# Editing a nanobody against a Bacteroidota iron-molybdenum cofactor biosynthesis domain

Target sequence: MKRAISALNCQIDEIIAPLFYKCRMFCIHDSELGRANYYENPYFKKSEGYEEDLVDWIVTHGVEEAYSMRFRPKVRALLEAANIKVVELPDQDRSVEEVIESFES

Starting nanobody (VHH): QVQLQESGGGLVQAGGSLRLSCAASGTISSFNAMGWYRQAPGKERELVAGIIRSGTTTYADSVKSRFTISRDNAKNTVYLQMNSLKPEDTAVYYCAAYRRGPRLTTYWGQGTQVTVSS

This is the structural model for those sequences.
């Protein structure tokens, strides 16, 4: 199972980015391989209006679940229409590593 | 309904190049995204490159700068240009396409073998 986590940078011990759509990077964790890979968000510096393109880009990675503190309503709807489960995390400082560790519970 | 046919695989020496093609039976502009995946014996299938309808691409780190994905809507074909090939690129390469709808639908080709000898 592949899960996408909004990220500030490529450091696993850094706190997650608070907003899924406007985050600098995505961490994509593959539970089959036990591996996390980081990808730059191609829309981070773009103006608004790229929600469909972002979700389509996320789909190319085979993502099944999306993790962040906040999802704008349009982004949530697009993710759900792509059969991606949206997981809103509490508004508190959790590292990417801490989120990954929670997948095992 | 939708059929994807890969071609262009084969045997090549390290440092060589190959161009894979994926012909679709439907209009490729109707897909939200298309991509290339590969699977080596005993390994999981992995993303190689993806392209969405608007043209944004993504690449696996292991192929970045060496491989290029592109579309030709007139020929209804998606390409993977593979340069500077290495033995670790040896795999069956699959074309995939997805269309958004009430449920996501993903279509796969049958695969084409790429073998890179040292």
């Amino acid at each position: 199972m592949k899960r996408a986590i909004s990220a500030l940078n490529c450091q696993i011990d850094e706190i997650i980015a608070p907003l899924f759509y406007k985050c600098r990077m995505f961490c994509i964790h593959d539970s089959e391989l036990g591996r996390a890979n980081y990808y730059e968000n191609p829309y981070f510096k773009k103006s608004e209006g790229y929600e469909e393109d972002l979700v389509d880009w996320i789909v190319t990675h085979g993502v099944e679940e999306a993790y962040s503190m906040r999802f704008r309503p349009k982004v949530r709807a697009l993710l759900e229409a792509a059969n991606i489960k949206v997981v809103e995390l509490p508004d508190q400082d959790r590292s990417v590593e801490e989120v990954i560790e929670s997948f095992e519970s | 309904q939708v059929q994807l046919q890969e071609s262009g695989g084969g045997l090549v020496q390290a440092g060589g190049s190959l161009r894979l093609s994926c012909a679709a039976s439907g209009t490729i502009s109707s897909f939200n995204a298309m991509g290339w995946y590969r699977q080596a014996p005993g390994k999981e299938r992995e993303l190689v490159a993806g392209i969405i309808r608007s043209g944004t691409t993504t690449y696996a780190d292991s192929v970045k700068s060496r491989f290029t994905i592109s579309r030709d809507n007139a020929k209804n074909t998606v390409y993977l240009q593979m340069n500077s090939l290495k033995p670790e690129d040896t795999a069956v390469y699959y074309c995939a396409a997805y269309r958004r709808g009430p449920r996501l639908t993903t279509y796969w080709g049958q695969g084409t073998q790429v073998t890179v000898s040292s």

The target was a dinitrogenase iron-molybdenum cofactor biosynthesis domain-containing protein. Its largely helical site placed acidic Asp53 and Asp56 beside Trp57, Val59, Thr60 and His61, with Ala82 in another helix and Tyr43 in a loop. Numbering is sequential along each chain. All structures and outcomes here were computed rather than measured.

## p.Thr58Ser and p.Tyr98Lys

This variant was predicted to associate far less readily than the starting design, and no reliable pose emerged. Binder Thr58 had lain against target Trp57 and hydrogen-bonded to His61, while Tyr98 had contacted target Asp56 and Val59. Losing the methyl, the ring or both may have weakened the packing.

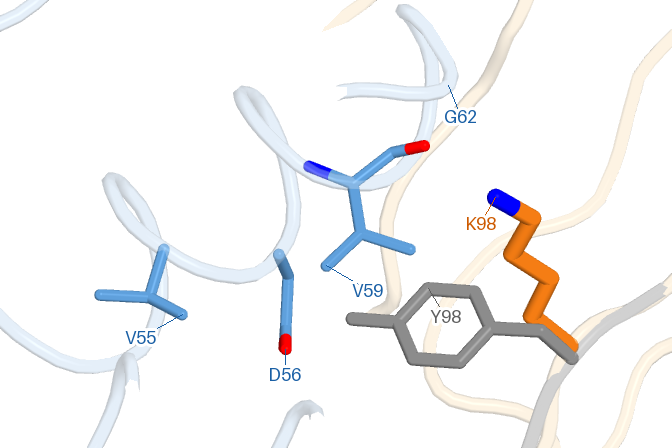
p.Tyr98Lys overlaid on the earlier pose near target Asp56 and Val59, with the old side chain gray, the new one orange and target residues blue. These views use one predicted model apiece and draw its polar contacts as dashes; the text goes by what most predictions agree on, which may be fewer bonds.

## p.Ser54Asp and p.Arg100Trp

In the modelled complex, this variant bound far more favorably than the start, and both edits were carried forward. In CDR2, position 54 traded a hydrogen bond to target Asp53 for a hydrogen bond and packing with Tyr43, despite bringing negative charge near Asp53.

In CDR3, Trp100 replaced a salt bridge to target Asp56 with a hydrogen bond and covered nonpolar Val55, Leu78, Ala81 and Ala82. Binder Arg103 and Leu104 also gained contacts with target Asn83 and Val59, respectively. Neither edit could be credited separately.

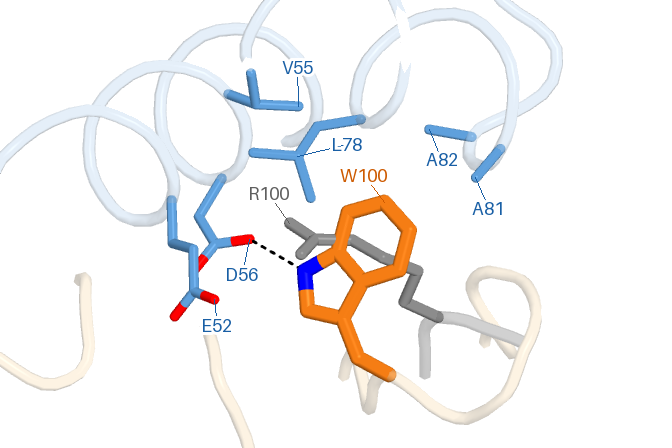
p.Arg100Trp among target Val55, Asp56, Leu78, Ala81 and Ala82.

## p.Pro102Leu and p.Leu104Arg

Introducing this pair was predicted to lower binding sharply against the best design so far. Position 102 lost a marginal contact with target Ala81. Arg104 gained a salt bridge to target Asp56 and still met Val59 and Ala82, but binder Arg103 lost its bond to Asn83. Placing a charge against nonpolar residues may have outweighed the new bridge.

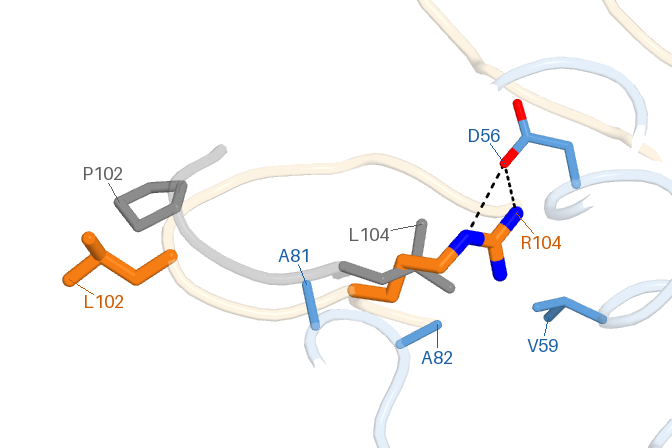
p.Leu104Arg and p.Pro102Leu with target Asp56, Val59, Ala81 and Ala82.

## p.Asp54Lys and p.Arg103Gly

This variant was expected to associate much less readily than the best design so far. Its placement was uncertain. Lysine might seem suited to target Asp53, but the edits removed the side chains that had hydrogen-bonded to target Tyr43, Asn83 and the Glu80 backbone.

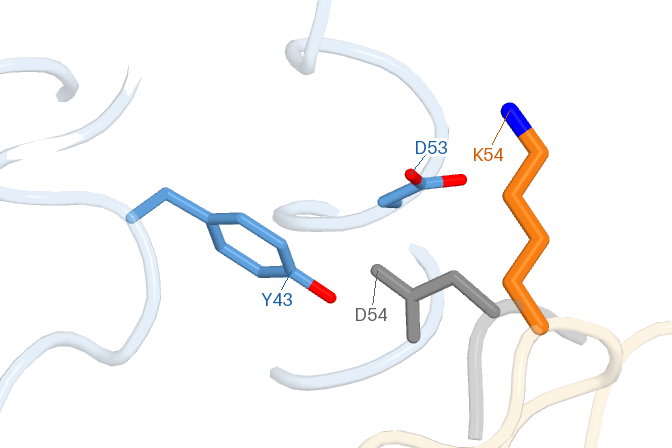
p.Asp54Lys beside target Tyr43 and Asp53.

## p.Trp100Phe and p.Leu104Trp

In the calculations, this variant bound far less favorably than the best design so far, without a dependable pose. Phenylalanine cannot donate the hydrogen bond that Trp100 had made to target Asp56, and tryptophan may have crowded Leu104's place against target Val59 and Ala82.

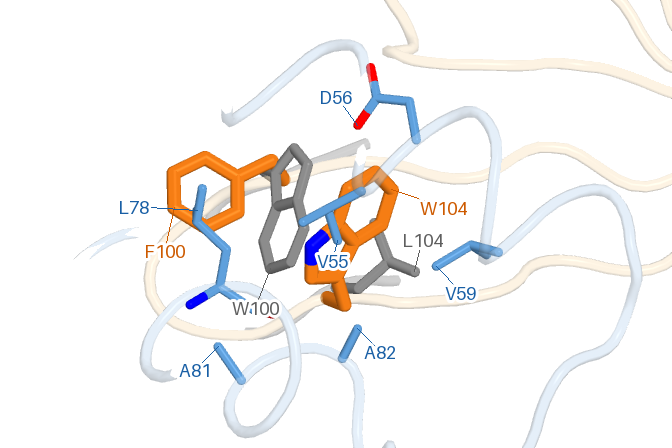
p.Leu104Trp and p.Trp100Phe with target Asp56, Val59, Leu78 and Ala82.

## p.Thr56Ile and p.Leu104Tyr

These edits greatly lowered predicted binding relative to the best design so far and left the pose unresolved. Isoleucine lacked the hydroxyl of binder Thr56, which had hydrogen-bonded to target Tyr43. Tyrosine may also have been too bulky beside target Val59 and Ala82.

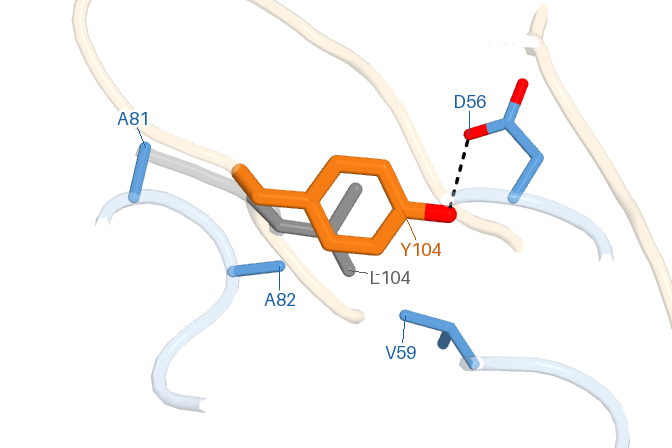
p.Leu104Tyr near target Val59, Ala81 and Ala82.

## p.Asn32Gly and p.Tyr98Phe

This variant was predicted to associate more readily than the best design so far, and both edits were kept. In CDR1, Asn32 had rested on target Asp56, which Gly32 only grazed. Tyr98 by then contacted just target Val59, whereas Phe98 also reached Thr60. Shedding an unused hydroxyl or making room near Asp56 could have helped.

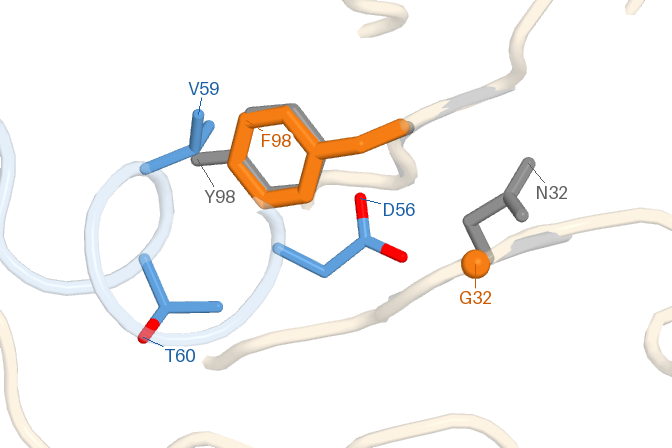
p.Tyr98Phe and p.Asn32Gly with target Asp56, Val59 and Thr60.

## p.Arg103Leu and p.Leu104Ile

As modelled, this variant bound much less favorably than the best design so far and could not be placed reliably. Leucine could not reproduce Arg103's hydrogen bonds to target Glu80 and Asn83. Isoleucine branches closer to the backbone than leucine, which might have disturbed the main-chain bond between position 104 and target Ala81.

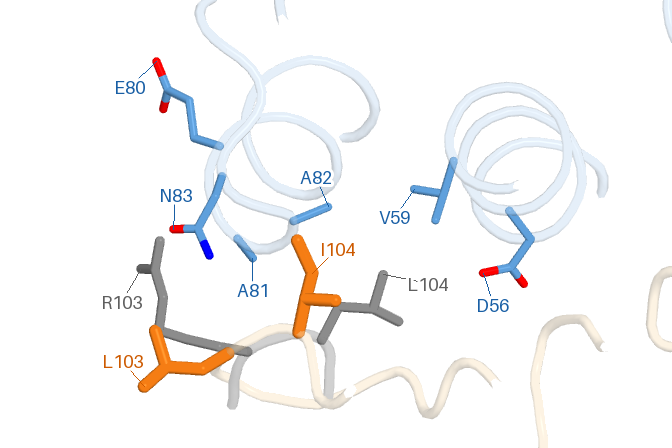
p.Leu104Ile and p.Arg103Leu overlaid on the earlier pose near target Val59, Glu80, Ala81 and Asn83.

## p.Phe98Met and p.Leu104Phe

Introducing these edits was expected to reduce binding steeply from the best design so far. Both positions kept their partners, but binder Asp54 lost its packing against target Asp53, and Arg103 lost its contacts with target Glu80 and Ala81. The new shapes may have shifted the wider interface.

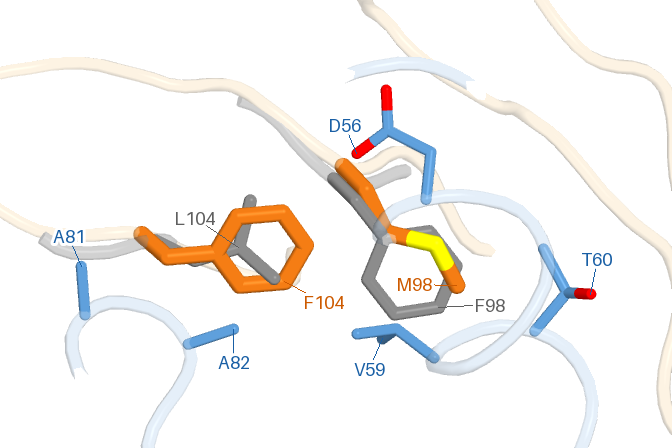
p.Leu104Phe and p.Phe98Met with target Val59, Thr60 and Ala82.

## p.Tyr59Asp and p.Trp100Phe

This variant was computed to associate far less readily than the best design so far, with no trustworthy pose. Binder Tyr59 had only brushed target Tyr39, though it may have supported CDR2. Added negative charge near an acidic target, or the loss of Trp100's bond to target Asp56, could also have mattered.

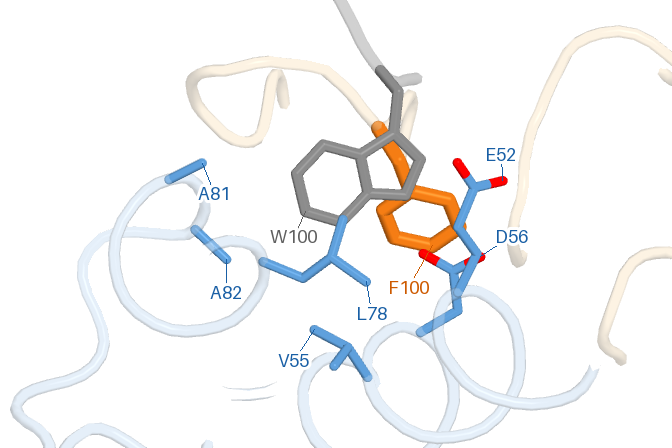
p.Trp100Phe overlaid on the earlier pose near target Val55, Asp56 and Leu78.

## p.Gly32Pro

In the modelling, p.Gly32Pro bound far less favorably than the best design so far, and its pose was uncertain. Glycine's faint contact with target Asp56 did not explain this. Proline restricts the backbone and may have distorted CDR1.

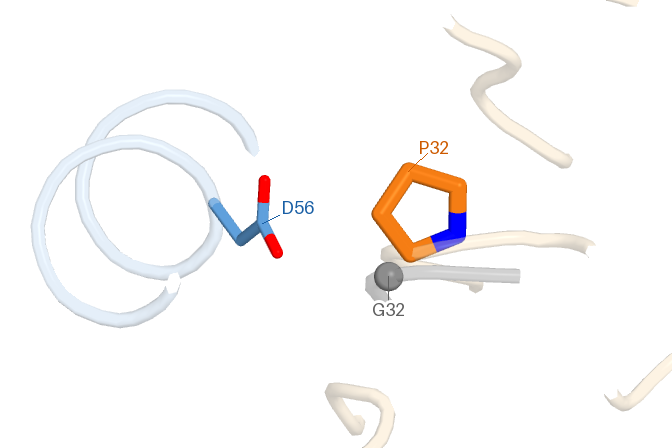
p.Gly32Pro beside target Asp56.

## p.Trp100Arg

Introducing p.Trp100Arg raised predicted binding above the best design so far, and this reversion was kept. Arginine gave up the nonpolar patch around target Leu78 and formed salt bridges with both Glu52 and Asp56, whereas the original Arg100 had bridged only Asp56. Binder Arg103 lost its hold on target Glu80 and Ala81.

Pairing with both acids apparently outweighed those losses. This also hinted that Asp54 had contributed to the earlier gain, although positions 32 and 98 had changed since.

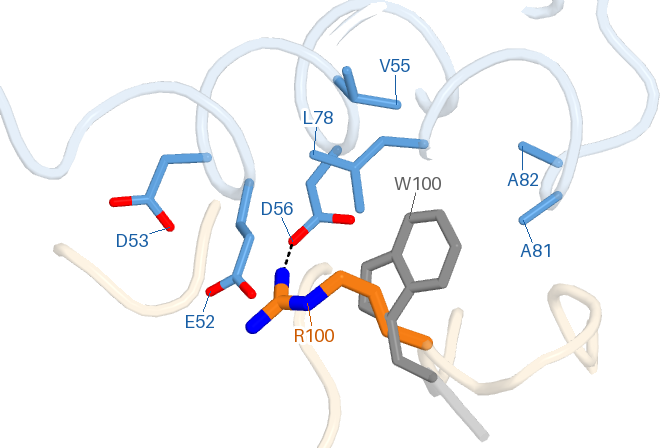
p.Trp100Arg with target Glu52, Asp53, Asp56 and Leu78.

## p.Phe98Ala

The p.Phe98Ala variant was predicted to associate much less readily than the best design so far. Alanine did not maintain contact with target Val59 or Thr60, and binder Glu44, Thr58 and Arg100 lost packing too. The ring probably helped seat the whole nanobody.

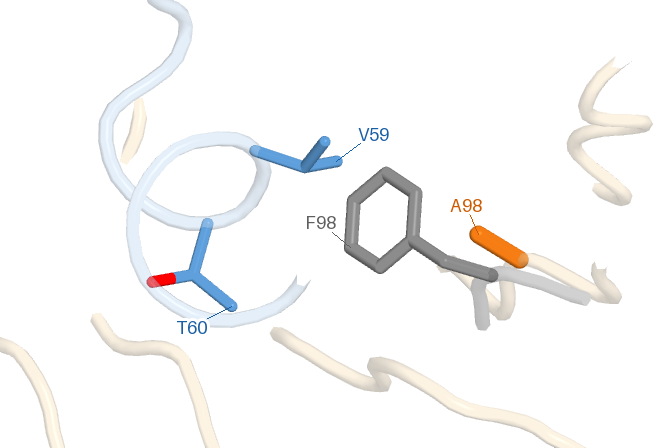
p.Phe98Ala beside target Val59 and Thr60.

## p.Gly32Leu and p.Phe98Leu

In the calculations, this variant bound far less favorably than the best design so far and lacked a reliable pose. Leu32 may have crowded target Asp56, while Leu98 may have covered target Val59 and Thr60 less well than a flat ring.

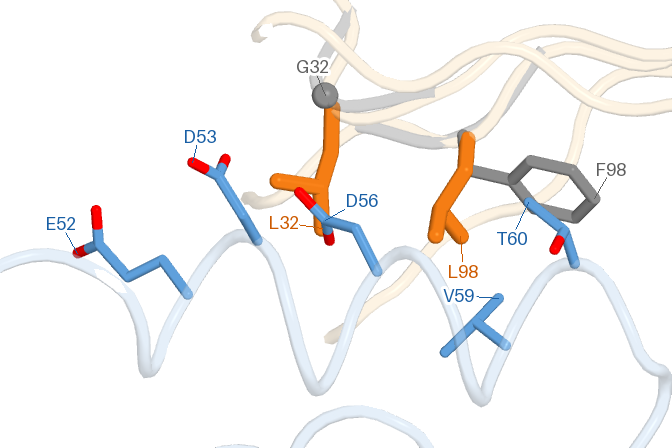
p.Phe98Leu and p.Gly32Leu overlaid on the earlier pose near target Asp56, Val59 and Thr60.

## p.Thr56Val and p.Arg103Ile

This pair left predicted binding about level with the best design so far and was not adopted. Val56, similar in shape to threonine, kept the packing against target Pro42 and Tyr43 without the hydrogen bond, suggesting that the bond was dispensable. Position 103 only skimmed target Ala81 before and after.

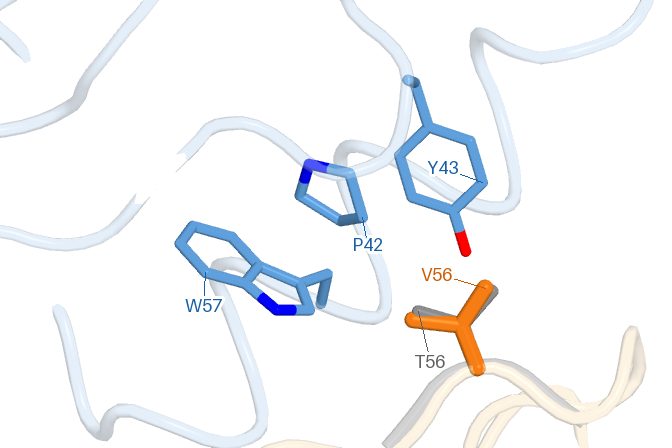
p.Thr56Val with target Pro42, Tyr43 and Trp57.

## p.Leu104Met

The p.Leu104Met variant was expected to associate about as readily as the best design so far and was not carried forward. Flexible, nonpolar methionine preserved the contacts with target Val59 and Ala82 and the backbone bond to Ala81. Binder Arg100 gained a salt bridge to target Asp53, without evident net benefit.

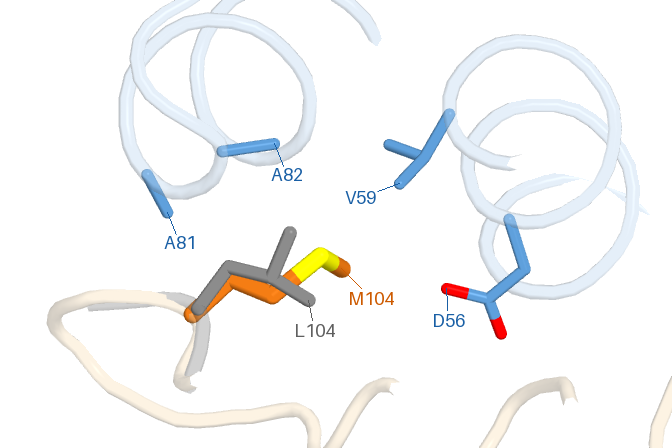
p.Leu104Met near target Val59, Ala81 and Ala82.

## The design with p.Asn32Gly, p.Ser54Asp and p.Tyr98Phe

The overall best design emerged when Arg100 was restored. It had a confidently modelled interface and was predicted to bind far better than the start.

Final sequence: QVQLQESGGGLVQAGGSLRLSCAASGTISSFGAMGWYRQAPGKERELVAGIIRDGTTTYADSVKSRFTISRDNAKNTVYLQMNSLKPEDTAVYYCAAFRRGPRLTTYWGQGTQVTVSS

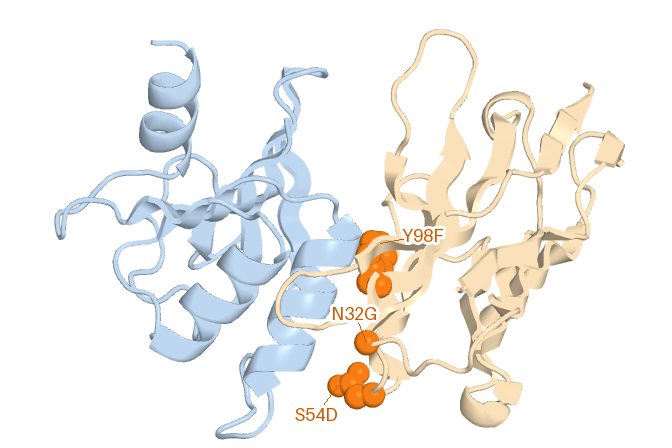
The final complex, with the target pale blue, the binder pale orange and side chains that differ from the start as orange spheres.

## What this target wanted from a binder

The predictions favored phenylalanine at binder position 98 against target Val59 and Thr60, arginine at 100 facing Glu52 and Asp56, and leucine or methionine at 104 against Val59 and Ala82. They also favored the designs carrying Gly32 near target Asp56 and Asp54 against target Tyr43, although neither was introduced alone.

Binder Tyr37, Leu47, Ile52 and Thr58 supplied further contacts along the target helix from Asp53 to His61. Position 56 accepted threonine or valine, and 103 tolerated isoleucine once Arg100 was back.

The clearest things to avoid in the predictions were alanine at 98 and proline at 32. Aromatic residues, arginine and isoleucine at 104 also looked unfavorable, but each came with a second edit that could have shared the blame.